User: The target is a bacterial DUF1653 domain-containing protein.

Target sequence: MEWISFFGPRRPINGQKVYYFGEAIGVWRGRYEIHHEDLVCEHILICEENPGIVDRMDAPWWQPYEGQPKPQRPETDYPKDYPNS

Starting minibinder: GISLEEAAEIIKNILKNYGYSDKTIKKVIKAIKKIDGKRPKLNEDQLVFYVNFNLEFMPKDVTEEQVAKAMVKLIEIFKERVKEKEERELKKLQ

In silico complex, binder last:
């Protein structure tokens, strides 16, 4: 399965189950959610393998979870369109 | 990074592209200029991404003041995210 940039035009839908690559933790199975606070929204990745782990707005890669085994990590840590700091 | 003045200009242009009125844009810019910050650590590409992302989900019946508060809050959240990332990187070095 191809890894998809979180910063590109194709994004998960609210509530979608995904594999994602988080900078701090590696490849995880989780759920993508759009959370609103007042008029501001963030995308949140909730790790199903370890519920205490939450990534916010800076996970670089994802793919749909459709029951397949955990994939190999992406070839690079960051997609080409990852925002520079 | 970019300054608050540069961030304000970027947000102004994005709001214009979404069709926000000049009155709303002026209120947003005034509110951003009141943000306390000597040298905010803002990344231009990240700011552009998150402002556009938030505007996709903005309700259509918001007031000028509500839009201004939302843009200020985005900048404050962004500053907080940068600070959190710096703290994690420091801990990895220990």
């Amino acid at each position: 399965m191809e890894w998809i940039s979180f910063f590109g035009p194709r994004r998960p839908i609210n509530g979608q189950k995904v594999y994602y690559f988080g900078e701090a933790i590696g490849v995880w199975r989780g759920r993508y959610e759009i959370h609103h606070e007042d008029l501001v929204c963030e995308h949140i990745l909730i790790c199903e393998e370890n519920p205490g782990i939450v990534d916010r707005m800076d996970a670089p890669w994802w793919q749909p979870y459709e029951g397949q085994p955990k994939p190999q990590r992406p070839e690079t840590d960051y997609p080409k369109d990852y925002p520079n700091s | 990074g970019i300054s608050l003045e540069e961030a304000a200009e970027i947000i102004k242009n994005i709001l214009k592209n979404y069709g926000y009125s000049d009155k709303t844009i002026k209120k947003v810019i005034k509110a951003i200029k009141k943000i306390d910050g000597k040298r905010p650590k803002l990344n231009e590409d990240q700011l552009v991404f998150y402002v556009n992302f938030n505007l996709e989900f903005m309700p259509k019946d918001v007031t000028e003041e509500q839009v201004a508060k939302a843009m200020v809050k985005l900048i404050e959240i962004f500053k907080e995210r940068v600070k959190e990332k710096e703290e994690r990187e420091l801990k990895k070095l220990q």

Computation alone supplies the structures and decides whether a swap strengthens, weakens or maintains binding; nothing is measured.

Is binding impaired by the binder swap N54W?

Model: Yes, it is predicted to be impaired. N54, in helix 3, lies against the target's V40 and C41 and hydrogen-bonds to the C41 backbone. With tryptophan, no reliable complex emerges, perhaps because the bulky ring cannot reproduce that bond. The starting design remains the running best.

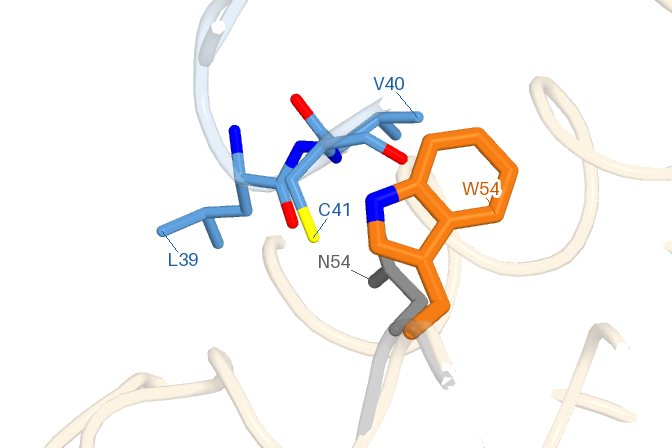
N54W laid onto the earlier pose near target V40 and C41, with the old side chain gray, the new one orange and target residues blue. In every panel, a dashed line is a polar contact in that particular model; the text goes by what most predictions agree on, which may be fewer bonds.

User: After N43D, how well does this binder bind?

Model: Probably about as well as before. N43, in helix 3, only grazes the target's S85, and aspartate finds no lasting partner, so little seems at stake. Binder F78 picks up target M57, but the swap is not kept.

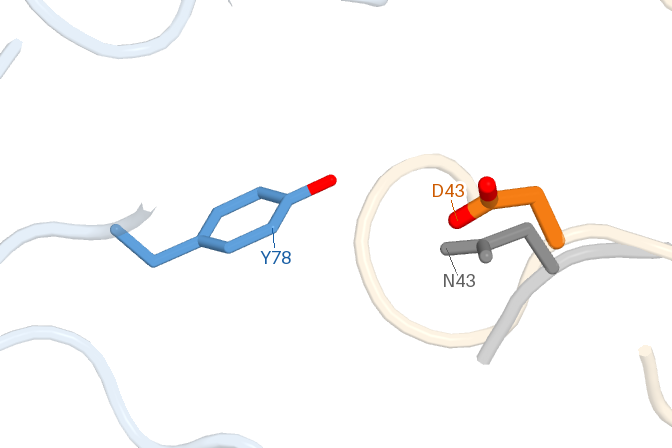
N43D near target Y78, with the old binder laid onto the new pose.

User: Do F49M, N54F and R88K together make the binder–target association less stable?

Model: Yes, the predicted association becomes less stable, and its geometry is uncertain. The swaps disturb F49's contact with target F7 and R11, N54's hydrogen bond, and the salt bridge from R88 in helix 4 to target D58. Any of them could be responsible, and all are dropped.

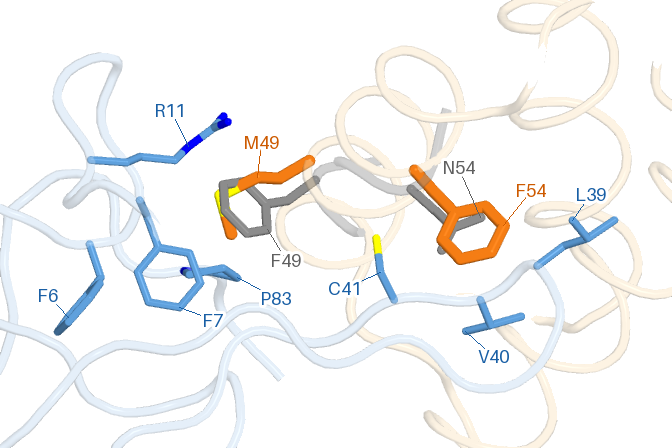
F49M and N54F laid onto the earlier pose near target F7, R11, V40 and C41.

User: True or false: the F53I variant binds the target less tightly than the running best does.

Model: True, it is predicted to bind less tightly, with no dependable placement on the target. F53, in helix 3, rests on the target's strand residues C41 and E42. Isoleucine is also hydrophobic, but it branches right beside the backbone, a shape that may fit poorly here. F53 stays.

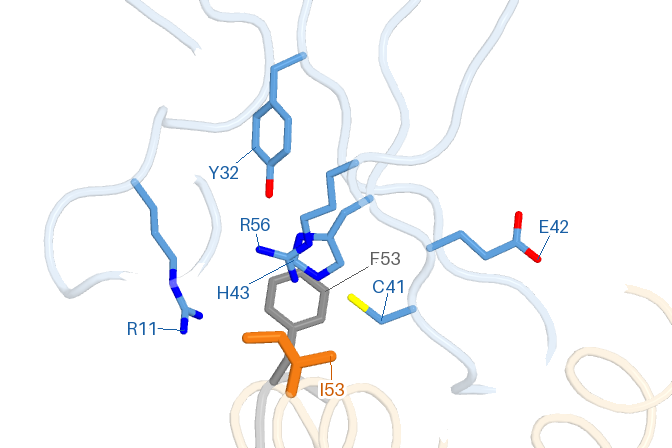
F53I with target R11, C41, E42 and H43.

User: Does Q46F render the binder less effective at binding the target?

Model: No, far more effective in the prediction. Q46, in helix 3, has no persistent partner, whereas phenylalanine nestles against target F7, D58, Y82 and P83. Binder A70 also gains target L39. The ring probably buries nonpolar surface that glutamine leaves unused. This design becomes the running best.

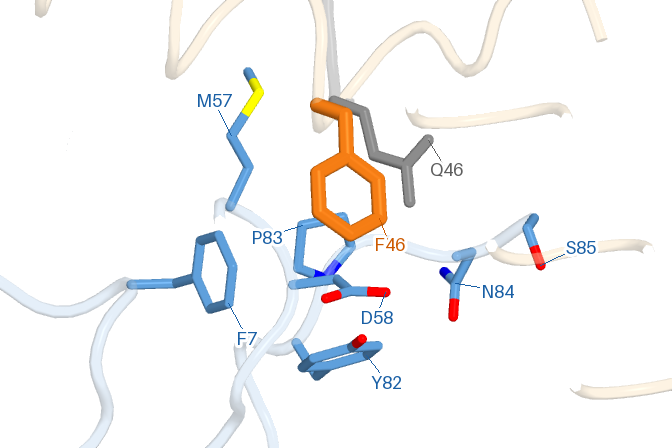
Q46F with target F7, D58, Y82 and P83.

User: Is binding impaired by N54A?

Model: Yes, predicted binding is severely impaired, and no convincing complex forms. Alanine cannot replace asparagine's hydrogen bond to the target's C41 backbone. Since both a small and a large replacement fare badly, that bond likely matters more than size alone. N54 stays.

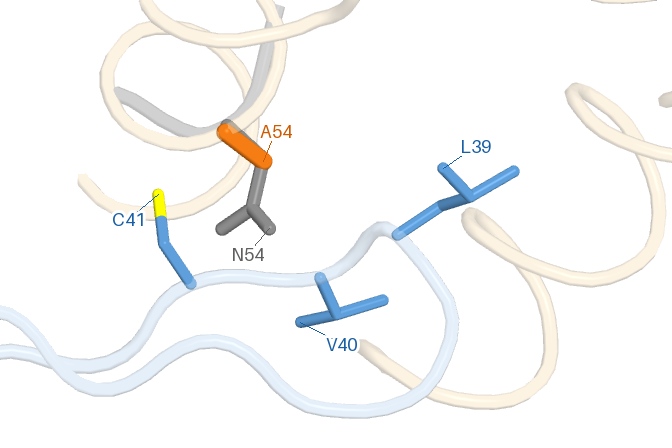
N54A with target L39, V40 and C41.

User: After E56R, how well does this binder bind?

Model: Probably much less well than before. E56, in helix 3, forms a salt bridge with the target's R11. The variant cannot be placed with confidence, plausibly because arginine turns that attraction into repulsion. E56 is retained.

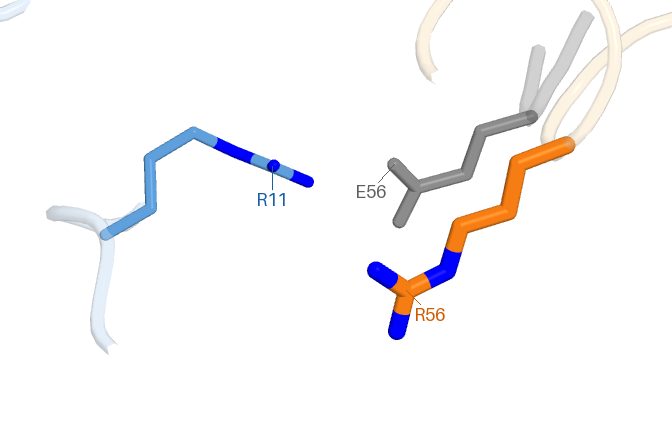
E56R laid onto the earlier pose beside target R11.

User: Does R81S make the association less stable?

Model: Yes, the modelled association becomes far less stable, with no trustworthy arrangement. R81, in helix 4, forms a salt bridge with target E42 and lies along target R56 and M57. Serine removes the like charge near R56, but presumably loses more by giving up the bridge and the packing. R81 stays.

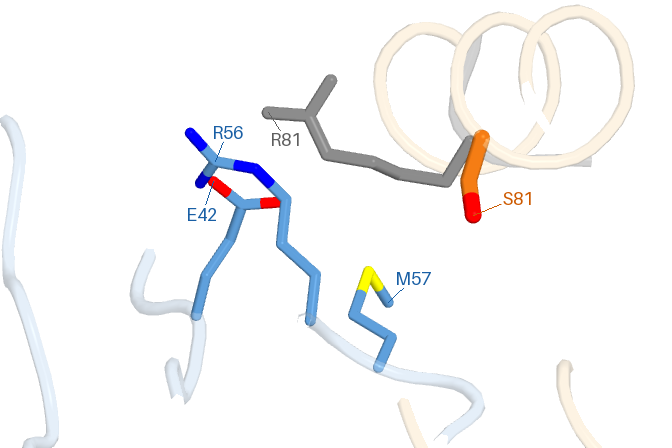
R81S laid onto the earlier pose near target E42, R56 and M57.

User: True or false: the variant with I2F, N43I and F53L binds less tightly than the running best does.

Model: False; it is predicted to bind more tightly. Position 2, in a loop, has no stable contact either way. Position 43 moves from target S85 to M57, a natural partner for isoleucine. L53 keeps target R11 and C41, trading I34 and E42 for H43, so this site need not be aromatic.

Binder K41 gains target Y78 and binder L42 gains target F7 and P60, while binder K73 loses its salt bridge to target E37. No single swap can take the credit, and all three enter the running best.

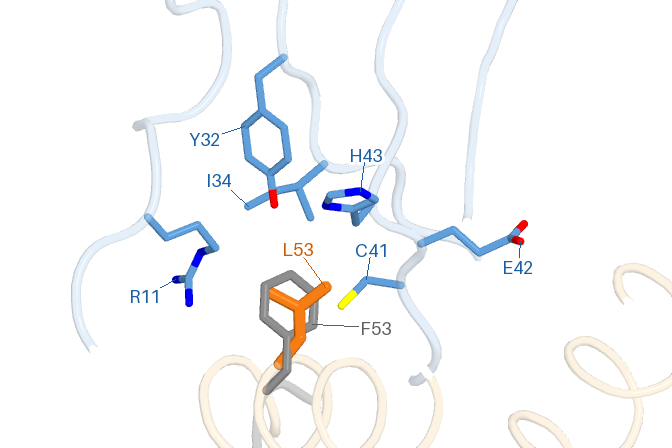
F53L with target R11, I34, C41, E42 and H43.

User: Do F2W, E6Q and R88L render the binder less effective?

Model: No; it is predicted to be about equally effective. Position 2 and position 6, in helix 1, hold no steady contact before or after. L88 gives up the salt bridge to target D58, which suggests that bridge is dispensable, unless the other swaps compensate. None is kept.

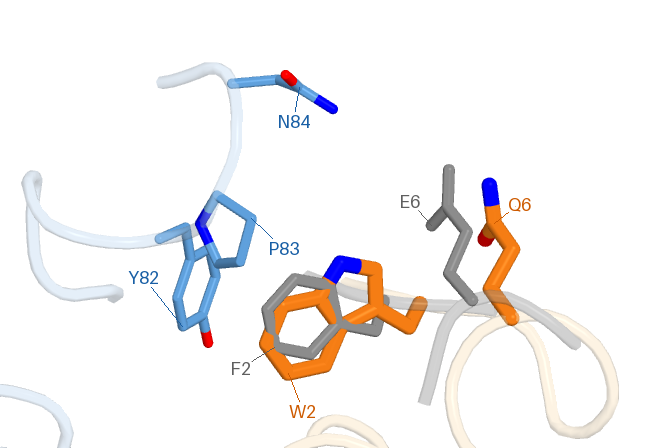
F2W and E6Q with target Y82, P83 and N84.

User: Is binding impaired by F2K?

Model: Not at all; predicted binding is enhanced. F2 has no regular partner, while lysine reaches S85 at the target's C-terminus. A flexible, charged side chain may suit this polar tail better, though one contact is a thin explanation. K2 joins the running best.

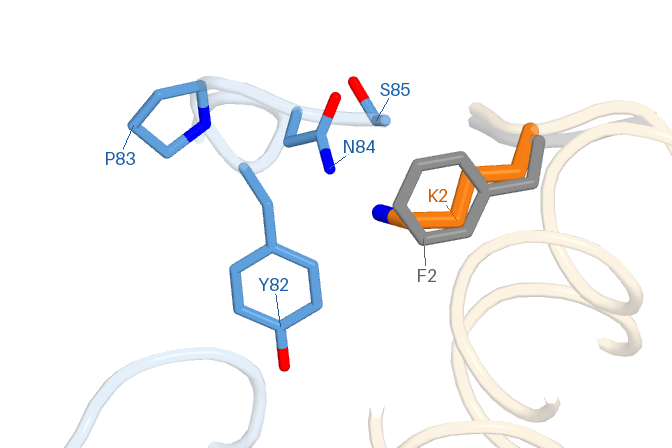
F2K with target Y82, P83, N84 and S85.

User: After N13R, F46K and Y50A, how well does this binder bind?

Model: Probably far less well than before, and no credible complex is found. N13, in helix 1, has no lasting target contact. But F46 now sits against target F7, M57 and P60, while Y50, also in helix 3, covers target E42 and H43 and hydrogen-bonds to the backbone of H43 and R56. Losing these rings is the likely cause, though the swaps cannot be separated. All are discarded.

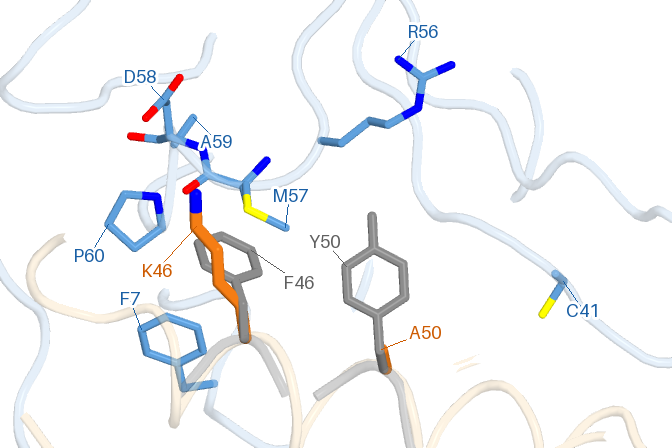
F46K and Y50A laid onto the earlier pose near target F7, R56, M57 and P60.

User: Does E6K make the association less stable?

Model: No, the computed association becomes more stable. Neither residue steadily touches the target, so the effect appears indirect. Binder D45 gains a hydrogen bond to target Y78 and is no longer near the like charge of target D81. Binder F46 adds target H43, and binder F49 adds target F7. Extra positive charge may suit this acidic target, but the contacts do not establish that. K6 is carried forward.

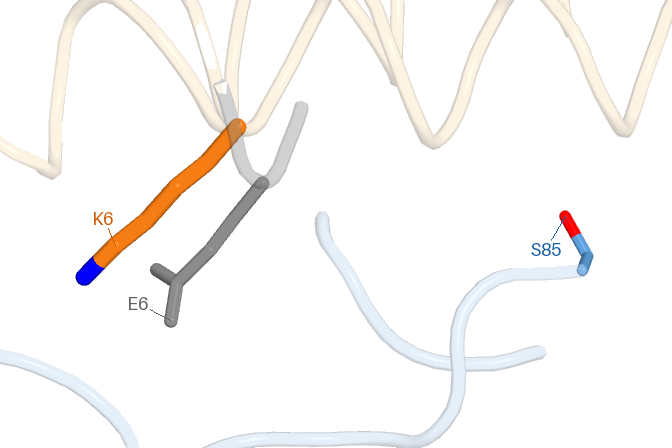
E6K with target S85.

User: True or false: the V82D variant binds less tightly than the running best does.

Model: True, it is expected to bind less tightly. V82, in helix 4, leans on target M57, which aspartate only brushes, and the salt bridge from binder R88 to target D58 disappears. A carboxylate is probably a poor neighbour for methionine and the adjacent acidic D58. V82 stays.

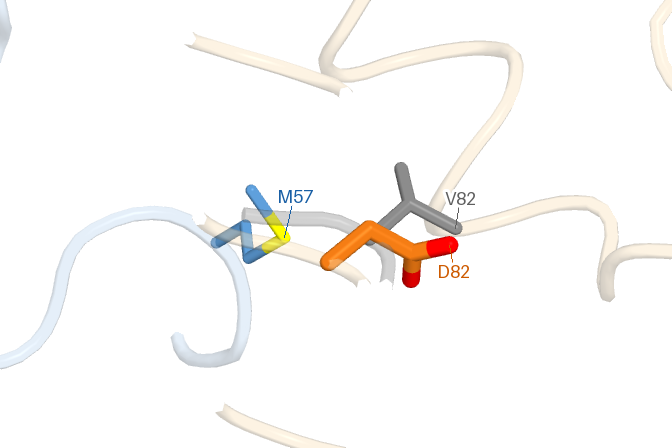
V82D beside target M57.

User: Do F46Y, F57Y and R81K render the binder less effective?

Model: Yes, less effective in the prediction. Y46 keeps target F7 and M57 but loses H43, A59 and P60. Binder Y57 retains phenylalanine's contacts with target I34, H36 and C41, and K81 retains arginine's, including the bridge to target E42. Binder D45 loses its bond to target Y78, and binder V82 loses target M57. The contacts point to the added hydroxyl at 46, but that swap is not isolated. None is adopted.

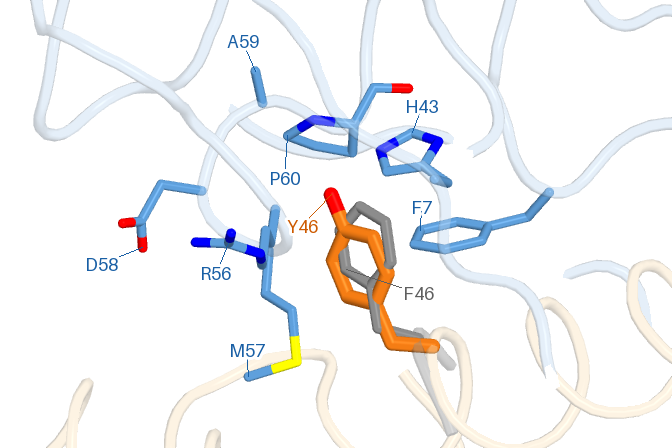
F46Y with target F7, H43, M57, A59 and P60.

User: Is binding impaired by K85H?

Model: No, predicted binding is roughly preserved. K85, in helix 4, touches target M57 and D58 and forms a salt bridge with D58. Histidine keeps M57 and hydrogen-bonds to D58 instead. Binder R88 gains contacts with target V54, D55 and D58, which may offset the lost bridge. The running best keeps K85.

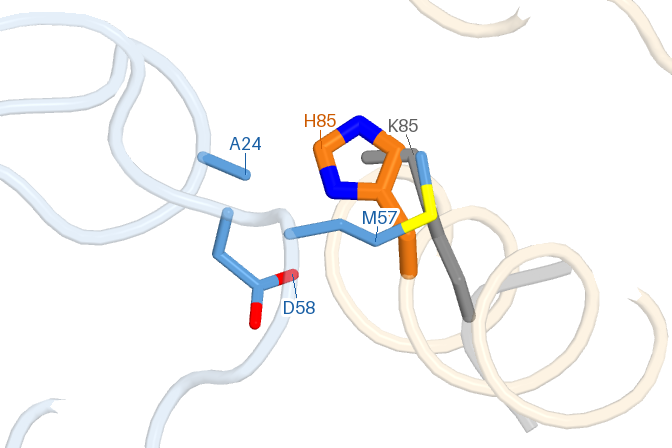
K85H with target A24, M57 and D58.

User: Which design is best overall, and what does this target want from a binder?

Model: The best carries I2K, E6K, N43I, Q46F and F53L. Its predicted binding is far better than the start's, and its interface is modelled with confidence.

Final sequence: GKSLEKAAEIIKNILKNYGYSDKTIKKVIKAIKKIDGKRPKLIEDFLVFYVNLNLEFMPKDVTEEQVAKAMVKLIEIFKERVKEKEERELKKLQ

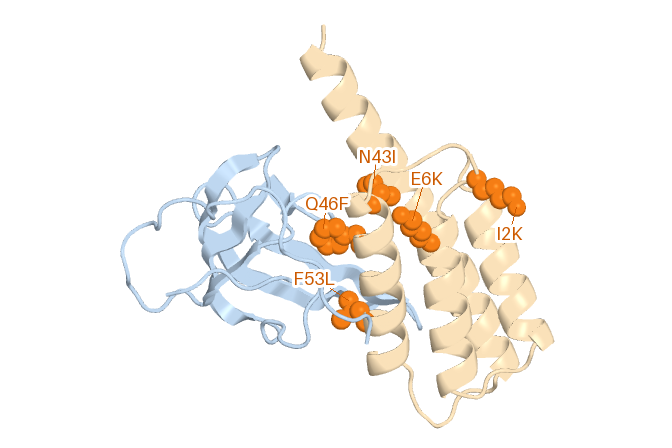
The whole final complex, with the target pale blue, the binder pale orange and side chains that differ from the start as orange spheres.

The predictions favor a largely hydrophobic face on helix 3, anchored by polar contacts. Phenylalanine at 46, against target F7, H43, M57, A59 and P60, gives the largest gain from a single swap. Around it, binder L42, F49, Y50, L53 and F57 cover the target's loops and strands, although these are not each tested alone. The anchors are asparagine at 54 for the target's C41 backbone and an acid at 56 for target R11.

On helix 4, they favor a long, positive side chain at 81 for target E42 and a nonpolar one at 82 for target M57. Binder positions 85 and 88 appear more tolerant, and lysines at 2 and 6 help for less certain reasons.

They argue against replacing binder N54, reversing the charge at 56, shortening 81 to serine, or placing isoleucine at 53 or aspartate at 82. Lysine or tyrosine at 46 and alanine at 50 also look unfavorable, though each is seen only alongside other swaps.